Target, sulfur reduction protein DsrE: MKHLILLNDPPYGTERSFNGLRLAYALAKSDPESEITVFLMADAVLCAKTGQKTPEGFYNIERMLHRVFTVKGRVLMCGSGMDARGLTEAEVIEGASRSTMDKLAEATLAADKMLVF

Starting nanobody (VHH): QVQLQESGGGLVQAGGSLRLSCAASGSNFRLAAAGWYRQAPGKQRELVAHSSKPDFIEYADSVKGRFTISRDNAKNTVYLQMNSLKPEDTAVYYCNALFRLSSDSNEYYWGQGTQVTVSS

Here is the predicted structure of the unmutated complex.
Amino acid sequence: MKHLILLNDPPYGTERSFNGLRLAYALAKSDPESEITVFLMADAVLCAKTGQKTPEGFYNIERMLHRVFTVKGRVLMCGSGMDARGLTEAEVIEGASRSTMDKLAEATLAADKMLVF
Amino acid sequence: QVQLQESGGGLVQAGGSLRLSCAASGSNFRLAAAGWYRQAPGKQRELVAHSSKPDFIEYADSVKGRFTISRDNAKNTVYLQMNSLKPEDTAVYYCNALFRLSSDSNEYYWGQGTQVTVSS
């Protein structure tokens, strides 16, 4: 079952990206046959920025994205959103792919379920 | 084309050690993340250890303190050092890796698996 999780919110200051990543991981754990795609759009592209440090006991969005790889999820990033924020590919986690609106449309058409956070 | 080859499995007595290797071939690709997974008879495949960068390493609770994952990026090789082995560690061990094929493409690959058997 193909799940598309579209994130719009920044890594911190709200909990939507946090909850979207929690659900992505929980879906893959509940059904090993699930195919998880996380698409980072708008301020959510900052979720993939390397070098995030949070206080002990506080969640870390970068680490939650790395956890998506443990369940063989895909992480795609809106390229125009990166460019608008001056976020380069060298500054993001290696497992994330620069992507496009055309690729998001393709993923949306292919998804069995799409969830927007 | 990327291929993964595991080695180092075998039979070992409880309390012993094994070192698994997973060598990746394919000179034009970069290793983005890698992990070890295991499947015992009648059980689901489970994560054992994962490394997506030097400071992101995750272990299953059942192997923490006993197993160590490491990478040699120059050789495109991932290792699993397994110490203080228990009969419960008996399983087929699989390597899985995420390779960056291009700036906009990452793909996952599995090895064929290597049997680890721990006798009591």
């Amino acid at each position: 079952m193909k799940h598309l999780i579209l994130l719009n919110d920044p890594p911190y200051g709200t909990e939507r990206s946090f909850n979207g990543l929690r659900l992505a991981y929980a879906l893959a754990k509940s059904d090993p046959e699930s195919e998880i795609t996380v698409f980072l759009m708008a301020d959510a592209v900052l979720c993939a920025k390397t070098g995030q440090k949070t206080p002990e006991g506080f969640y870390n969005i970068e680490r939650m994205l790395h956890r998506v790889f443990t369940v063989k999820g895909r992480v795609l990033m809106c390229g125009s959103g990166m460019d608008a924020r001056g976020l380069t590919e060298a500054e993001v986690i290696e497992g994330a792919s620069r992507s496009t609106m055309d690729k998001l449309a393709e993923a949306t058409l292919a998804a069995d379920k799409m969830l927007v956070f | 084309q990327v291929q993964l080859q595991e080695s180092g499995g075998g039979l070992v007595q409880a309390g012993g050690s094994l070192r698994l290797s997973c060598a990746a071939s394919g000179s034009n690709f970069r290793l983005a993340a890698a992990g070890w997974y295991r499947q015992a008879p009648g059980k689901q495949r489970e994560l054992v250890a994962h490394s997506s960068k030097p400071d992101f390493i995750e272990y299953a609770d059942s192997v923490k303190g006993r197993f160590t994952i490491s990478r040699d990026n120059a050789k495109n090789t991932v290792y699993l050092q397994m110490n203080s082995l228990k009969p419960e560690d008996t399983a087929v061990y699989y390597c899985n890796a995420l390779f960056r094929l291009s700036s906009d493409s990452n793909e996952y690959y599995w090895g064929q698996g290597t049997q680890v058997t721990v006798s009591s």

The site on DsrE centers on a helix carrying Glu62, Arg63, His66, Arg67, Phe69 and Thr70, followed by loop residues Lys72 and Gly73. Alongside lie Glu89, the loop from Ile93 to Ala96, and a strand bearing Ser97 and Arg98. Numbering is sequential along each chain and follows no antibody scheme. All structures and binding effects described here are computed, not measured.

L98F, in the binder's CDR3, ranks far lower than the starting design. Leucine rests against target Phe69 and Gly95, whereas the phenylalanine candidate cannot be placed reliably. The rigid ring may be too large for this spot.

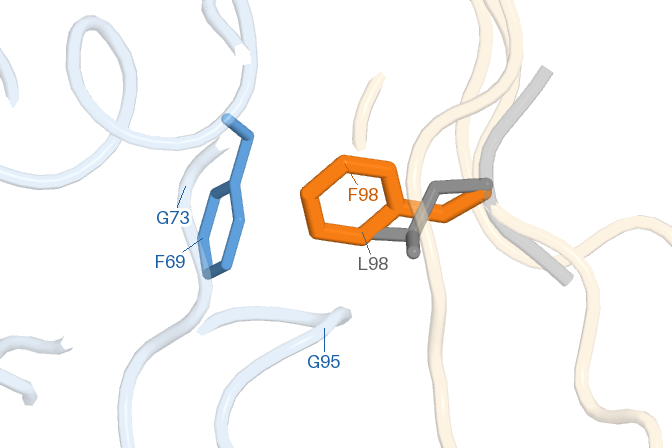
L98F beside target Phe69, Gly73 and Gly95, with the old side chain gray, the new one orange and target residues blue. Only one of the repeated predictions is pictured each time, with dashes for its possible hydrogen bonds; the text counts only contacts that most of the models share.

F56Y, in CDR2, is predicted to improve binding, and this candidate becomes the current lead. The ring still lies against target Arg63 and His66 and now reaches Arg67, suggesting that a hydroxyl suits this polar stretch of helix. Binder Asp55 also gains a backbone hydrogen bond to target Arg63, and binder Gln44 meets target Pro32.

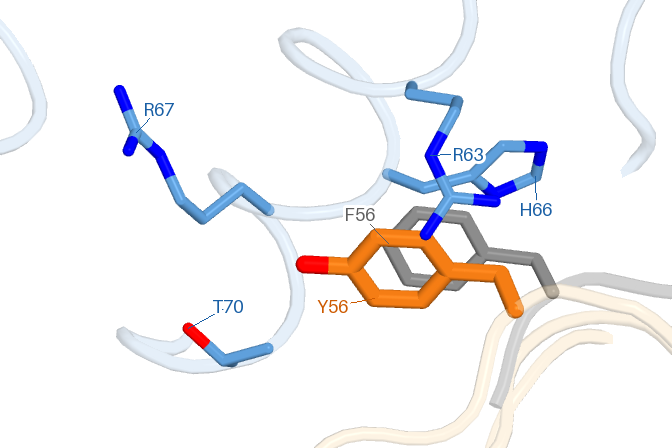
F56Y with target Arg63, His66, Arg67 and Thr70.

S103H, in CDR3, brings a large predicted loss. Histidine touches target Glu89 as serine does, but the main-chain hydrogen bond with target Arg98 disappears, as does binder Asn106's backbone bond to target Ser97. The recent contacts of binder Gln44 and Asp55 go too. The larger side chain may push the loop off the strand.

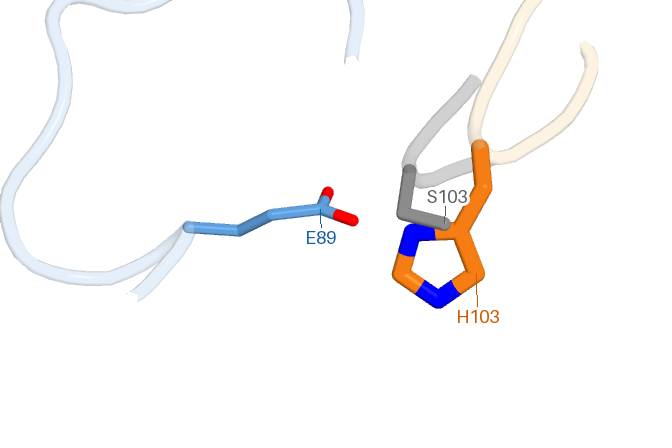
S103H next to target Glu89.

Y56D is predicted to diminish binding sharply. The CDR2 tyrosine covers target Arg63, His66 and Arg67, and with aspartate no dependable binding mode emerges. Although an acid might seem a good partner for arginines, broad aromatic packing appears to matter more.

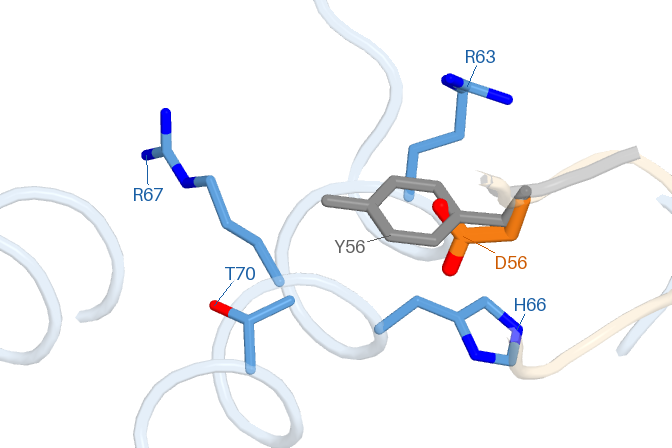
Y56D laid onto the earlier pose, with target Arg63, His66, Arg67 and Thr70.

With Y108I, in CDR3, the candidate ranks far below the current lead. Tyrosine lies against target Lys72 and Gly73 and hydrogen-bonds to the Gly73 backbone. Isoleucine has neither the reach nor the hydroxyl, which may be why the modelled complex becomes uncertain.

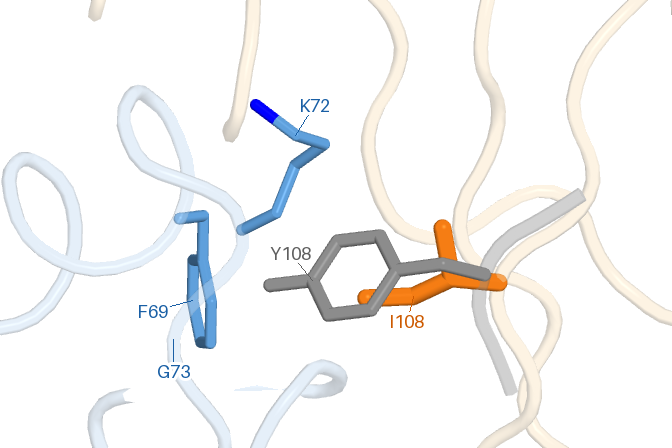
Y108I laid onto the earlier pose, with target Phe69, Lys72 and Gly73.

E58F, in CDR2, gives a predicted gain and joins F56Y in the current lead. Glutamate only grazes target Tyr25, Arg67 and Thr70, and phenylalanine makes no persistent contact, so the benefit looks indirect. Binder Lys53 trades its salt bridge with target Glu62 for packing and a main-chain hydrogen bond with Glu94, and binder Pro54 settles against target Thr50. Packing is lost between binder Ser52 and target His66, and between binder Gln44 and target Pro32.

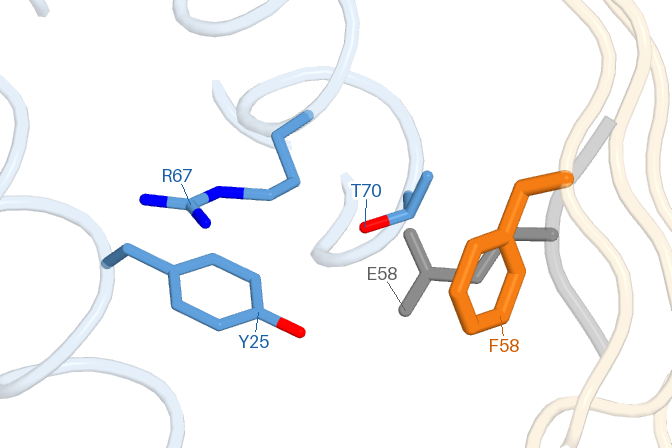
E58F with target Tyr25, Arg67 and Thr70.

R100N, in CDR3, is predicted to impair binding. Arginine forms a salt bridge with target Glu89 and hydrogen-bonds to the backbone of Glu94 and Ala96, while the shorter, neutral asparagine engages only Glu94. Binder Lys53 swaps its main-chain bond to that glutamate for a salt bridge, which apparently does not compensate.

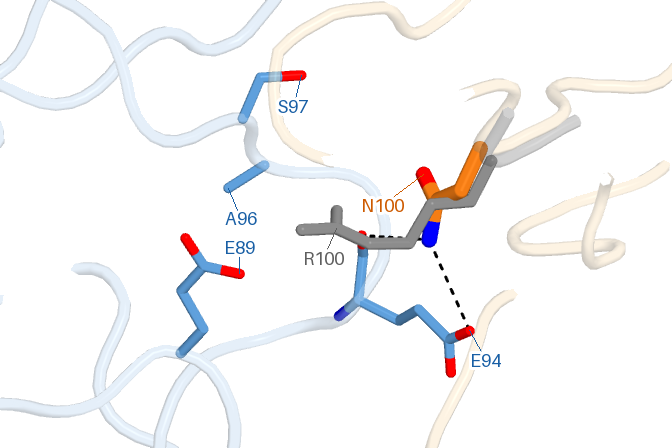
R100N among target Glu89, Glu94, Ala96 and Ser97.

L98E ranks far lower than the current lead. Where the CDR3 leucine sits against target Phe69 and Gly95, glutamate yields no trustworthy pose. Burying a charge on this nonpolar patch is probably costly.

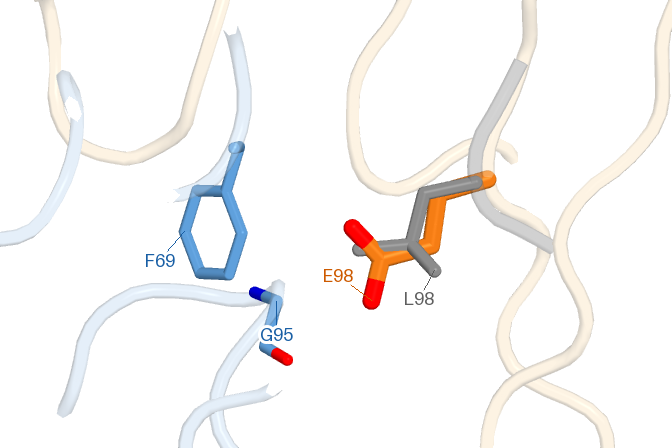
L98E laid onto the earlier pose, with target Phe69 and Gly95.

D55A, in CDR2, leaves predicted binding about the same and is not kept. Aspartate sits near the like charge of target Glu62, and alanine has no lasting contact with the target. Any repulsion relieved seems to matter little.

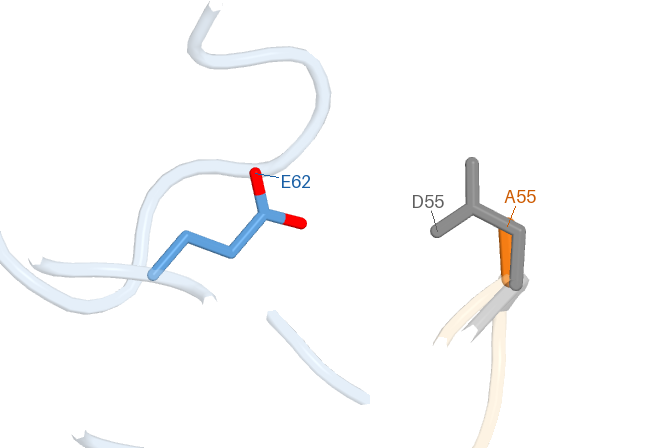
D55A near target Glu62.

L98F, now made on the lead carrying F56Y and E58F, again produces a large predicted loss. This time phenylalanine contacts target Phe69 and Gly95, as leucine does. However, binder Lys53 loses its main-chain bond with target Glu94, and binder Asn96 leaves target Lys72, so the ring may fit only at the expense of other contacts.

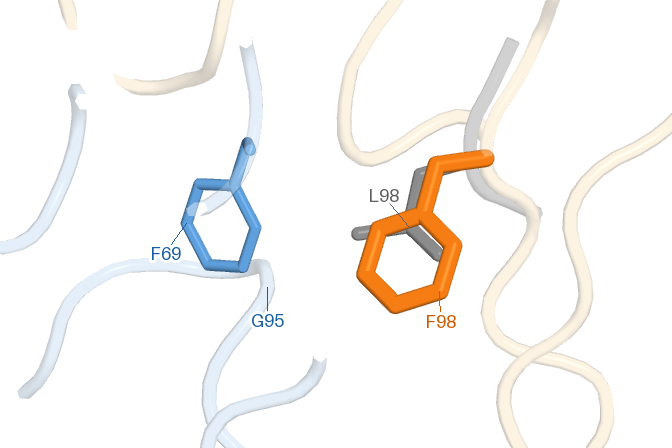
L98F against target Phe69 and Gly95.

R30Y, in CDR1, is predicted to impair binding severely. Arginine forms a salt bridge with target Glu94, which tyrosine merely brushes, and binder Lys53's main-chain bond to the same residue is lost. Positive charge appears valuable beside this glutamate.

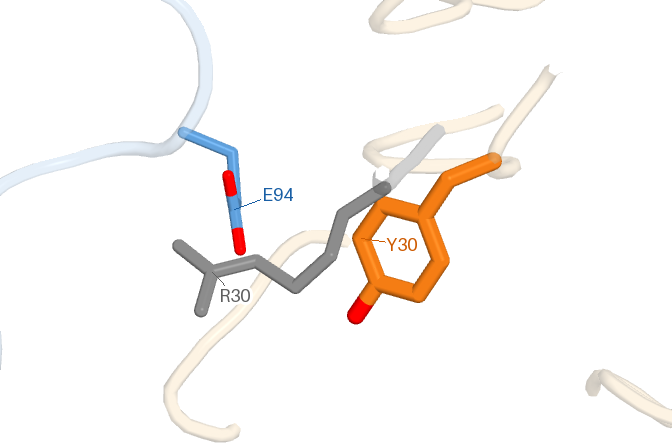
R30Y beside target Glu94.

Together, A32Y in CDR1 and H50Q and K53Y in CDR2 rank far lower. In the current lead, binder Ala32 and Lys53 press on target Glu94, while binder His50 lies on target Phe69 and Thr70. The candidate has no reliable placement. Tyrosines could crowd Glu94, but no single mutation can be blamed.

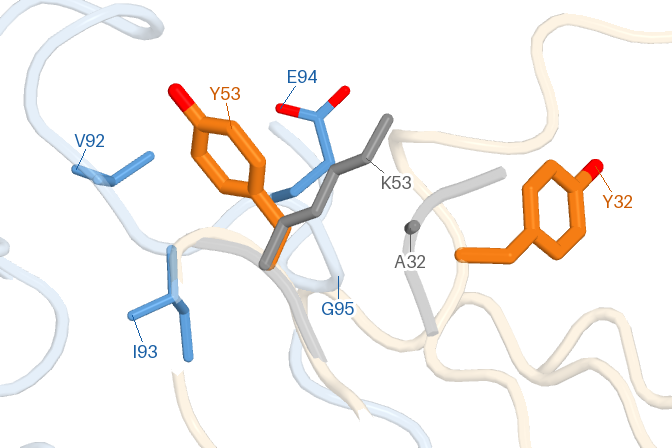
K53Y and A32Y laid onto the earlier pose, with target Val92, Ile93, Glu94 and Gly95.

The CDR3 combination L98R, S103H and D104Y is predicted to diminish binding greatly. It alters the leucine on target Phe69, the serine paired with target Arg98 and an aspartate that skims the strand, and no convincing complex results. Positions 98 and 103 have each fared badly when mutated alone, though the effects cannot be separated here.

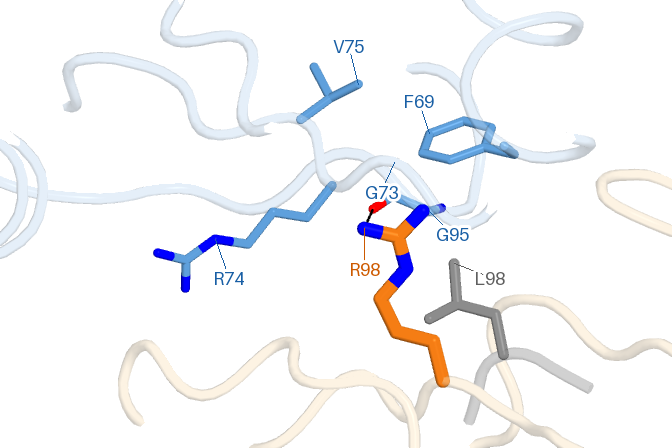
L98R with target Phe69, Gly73, Arg74, Val75 and Gly95.

S52N in CDR2, with N96K and Y108M in CDR3, gives a large predicted loss. In the current lead, binder Ser52 hydrogen-bonds to target His66, and binder Asn96 and Tyr108 contact target Lys72. The candidate's pose is uncertain. Repulsion between lysines and removal of the tyrosine's bond to target Gly73 are both plausible causes.

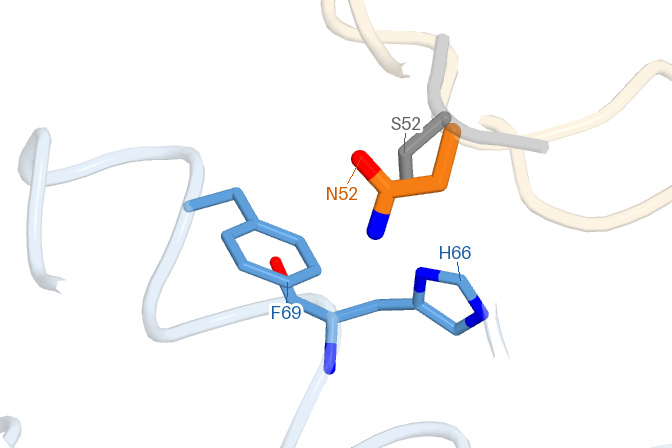
S52N laid onto the earlier pose, with target His66 and Phe69.

D104T, S105R and N106T, all in CDR3, are predicted to boost binding and enter the current lead. Binder Thr104 rests on target Arg98, which aspartate hardly reaches. Binder Thr106 keeps a hydrogen bond to target Ser97 but drops asparagine's bond to the Gly95 backbone, and binder Arg105, like the serine it replaces, only skims Ser97. Binder Ser52 also regains its packing against target His66. Threonine's preference for extended backbone may suit the neighboring strand, but the credit belongs to the set.

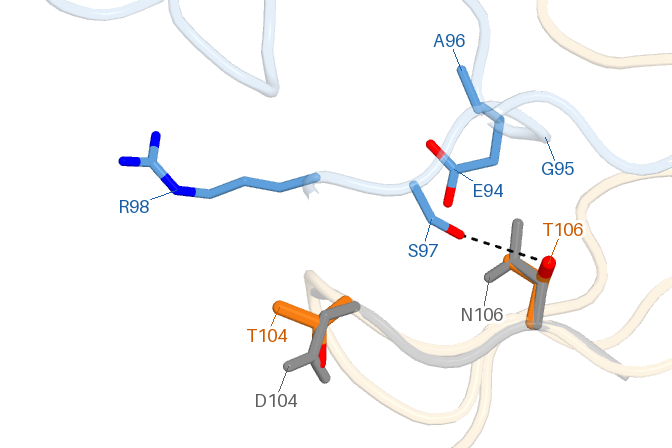
N106T and D104T with target Glu94, Gly95, Ala96, Ser97 and Arg98.

K53S, in CDR2, ranks level with the current lead and is not adopted. Serine gives up lysine's contacts with target Glu94 and scarcely meets His66, and binder Pro54 leaves target Thr50. In exchange, binder Tyr56 packs against and hydrogen-bonds to target Glu62, while binder Ser52 shifts its hydrogen bond to the backbone of target His66. These changes seem to cancel.

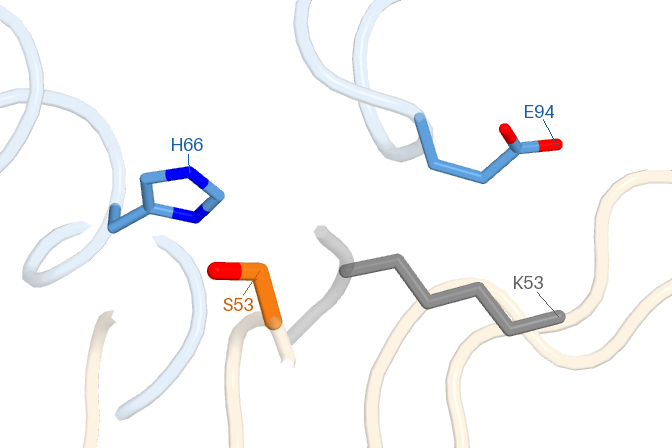
K53S with target His66 and Glu94.

The best design overall carries F56Y, E58F, D104T, S105R and N106T. It ranks far higher than the start, and its interface is modelled with confidence.

Final nanobody: QVQLQESGGGLVQAGGSLRLSCAASGSNFRLAAAGWYRQAPGKQRELVAHSSKPDYIFYADSVKGRFTISRDNAKNTVYLQMNSLKPEDTAVYYCNALFRLSSTRTEYYWGQGTQVTVSS

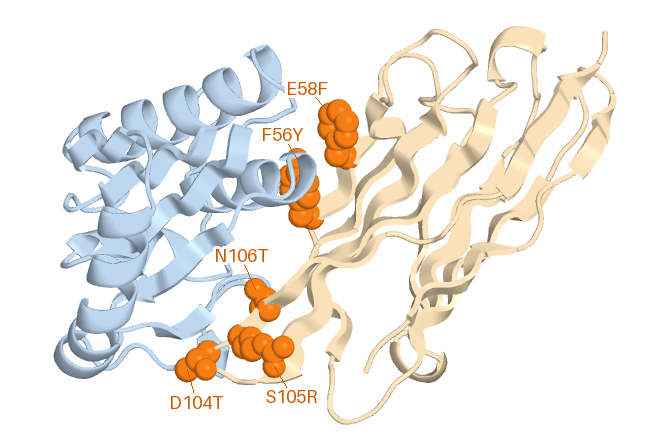
The whole final complex, with the target pale blue, the binder pale orange and side chains that differ from the start as orange spheres.

The predictions favor a binder that spans DsrE's helix, loops and strand. They prefer tyrosine at binder position 56, against target Arg63 and His66, and at 108, against target Lys72 and Gly73. Binder position 98 is best served by a medium-sized aliphatic side chain, leucine, on target Phe69 and Gly95. Arginines at binder 30 and 100 suit the acidic patch, and both form salt bridges with target Glu94 in the final model. Along the strand, the predictions favor a small binder Ser103 that preserves backbone pairing, followed by Thr104, Arg105 and Thr106 as a group. Binder Phe58 appears to help indirectly, while positions 53 and 55 tolerate smaller residues. The changes to avoid, as modelled, are an aromatic or charged residue at binder 98, histidine at 103, and removal of the rings at 56 and 108 or the arginines at 30 and 100.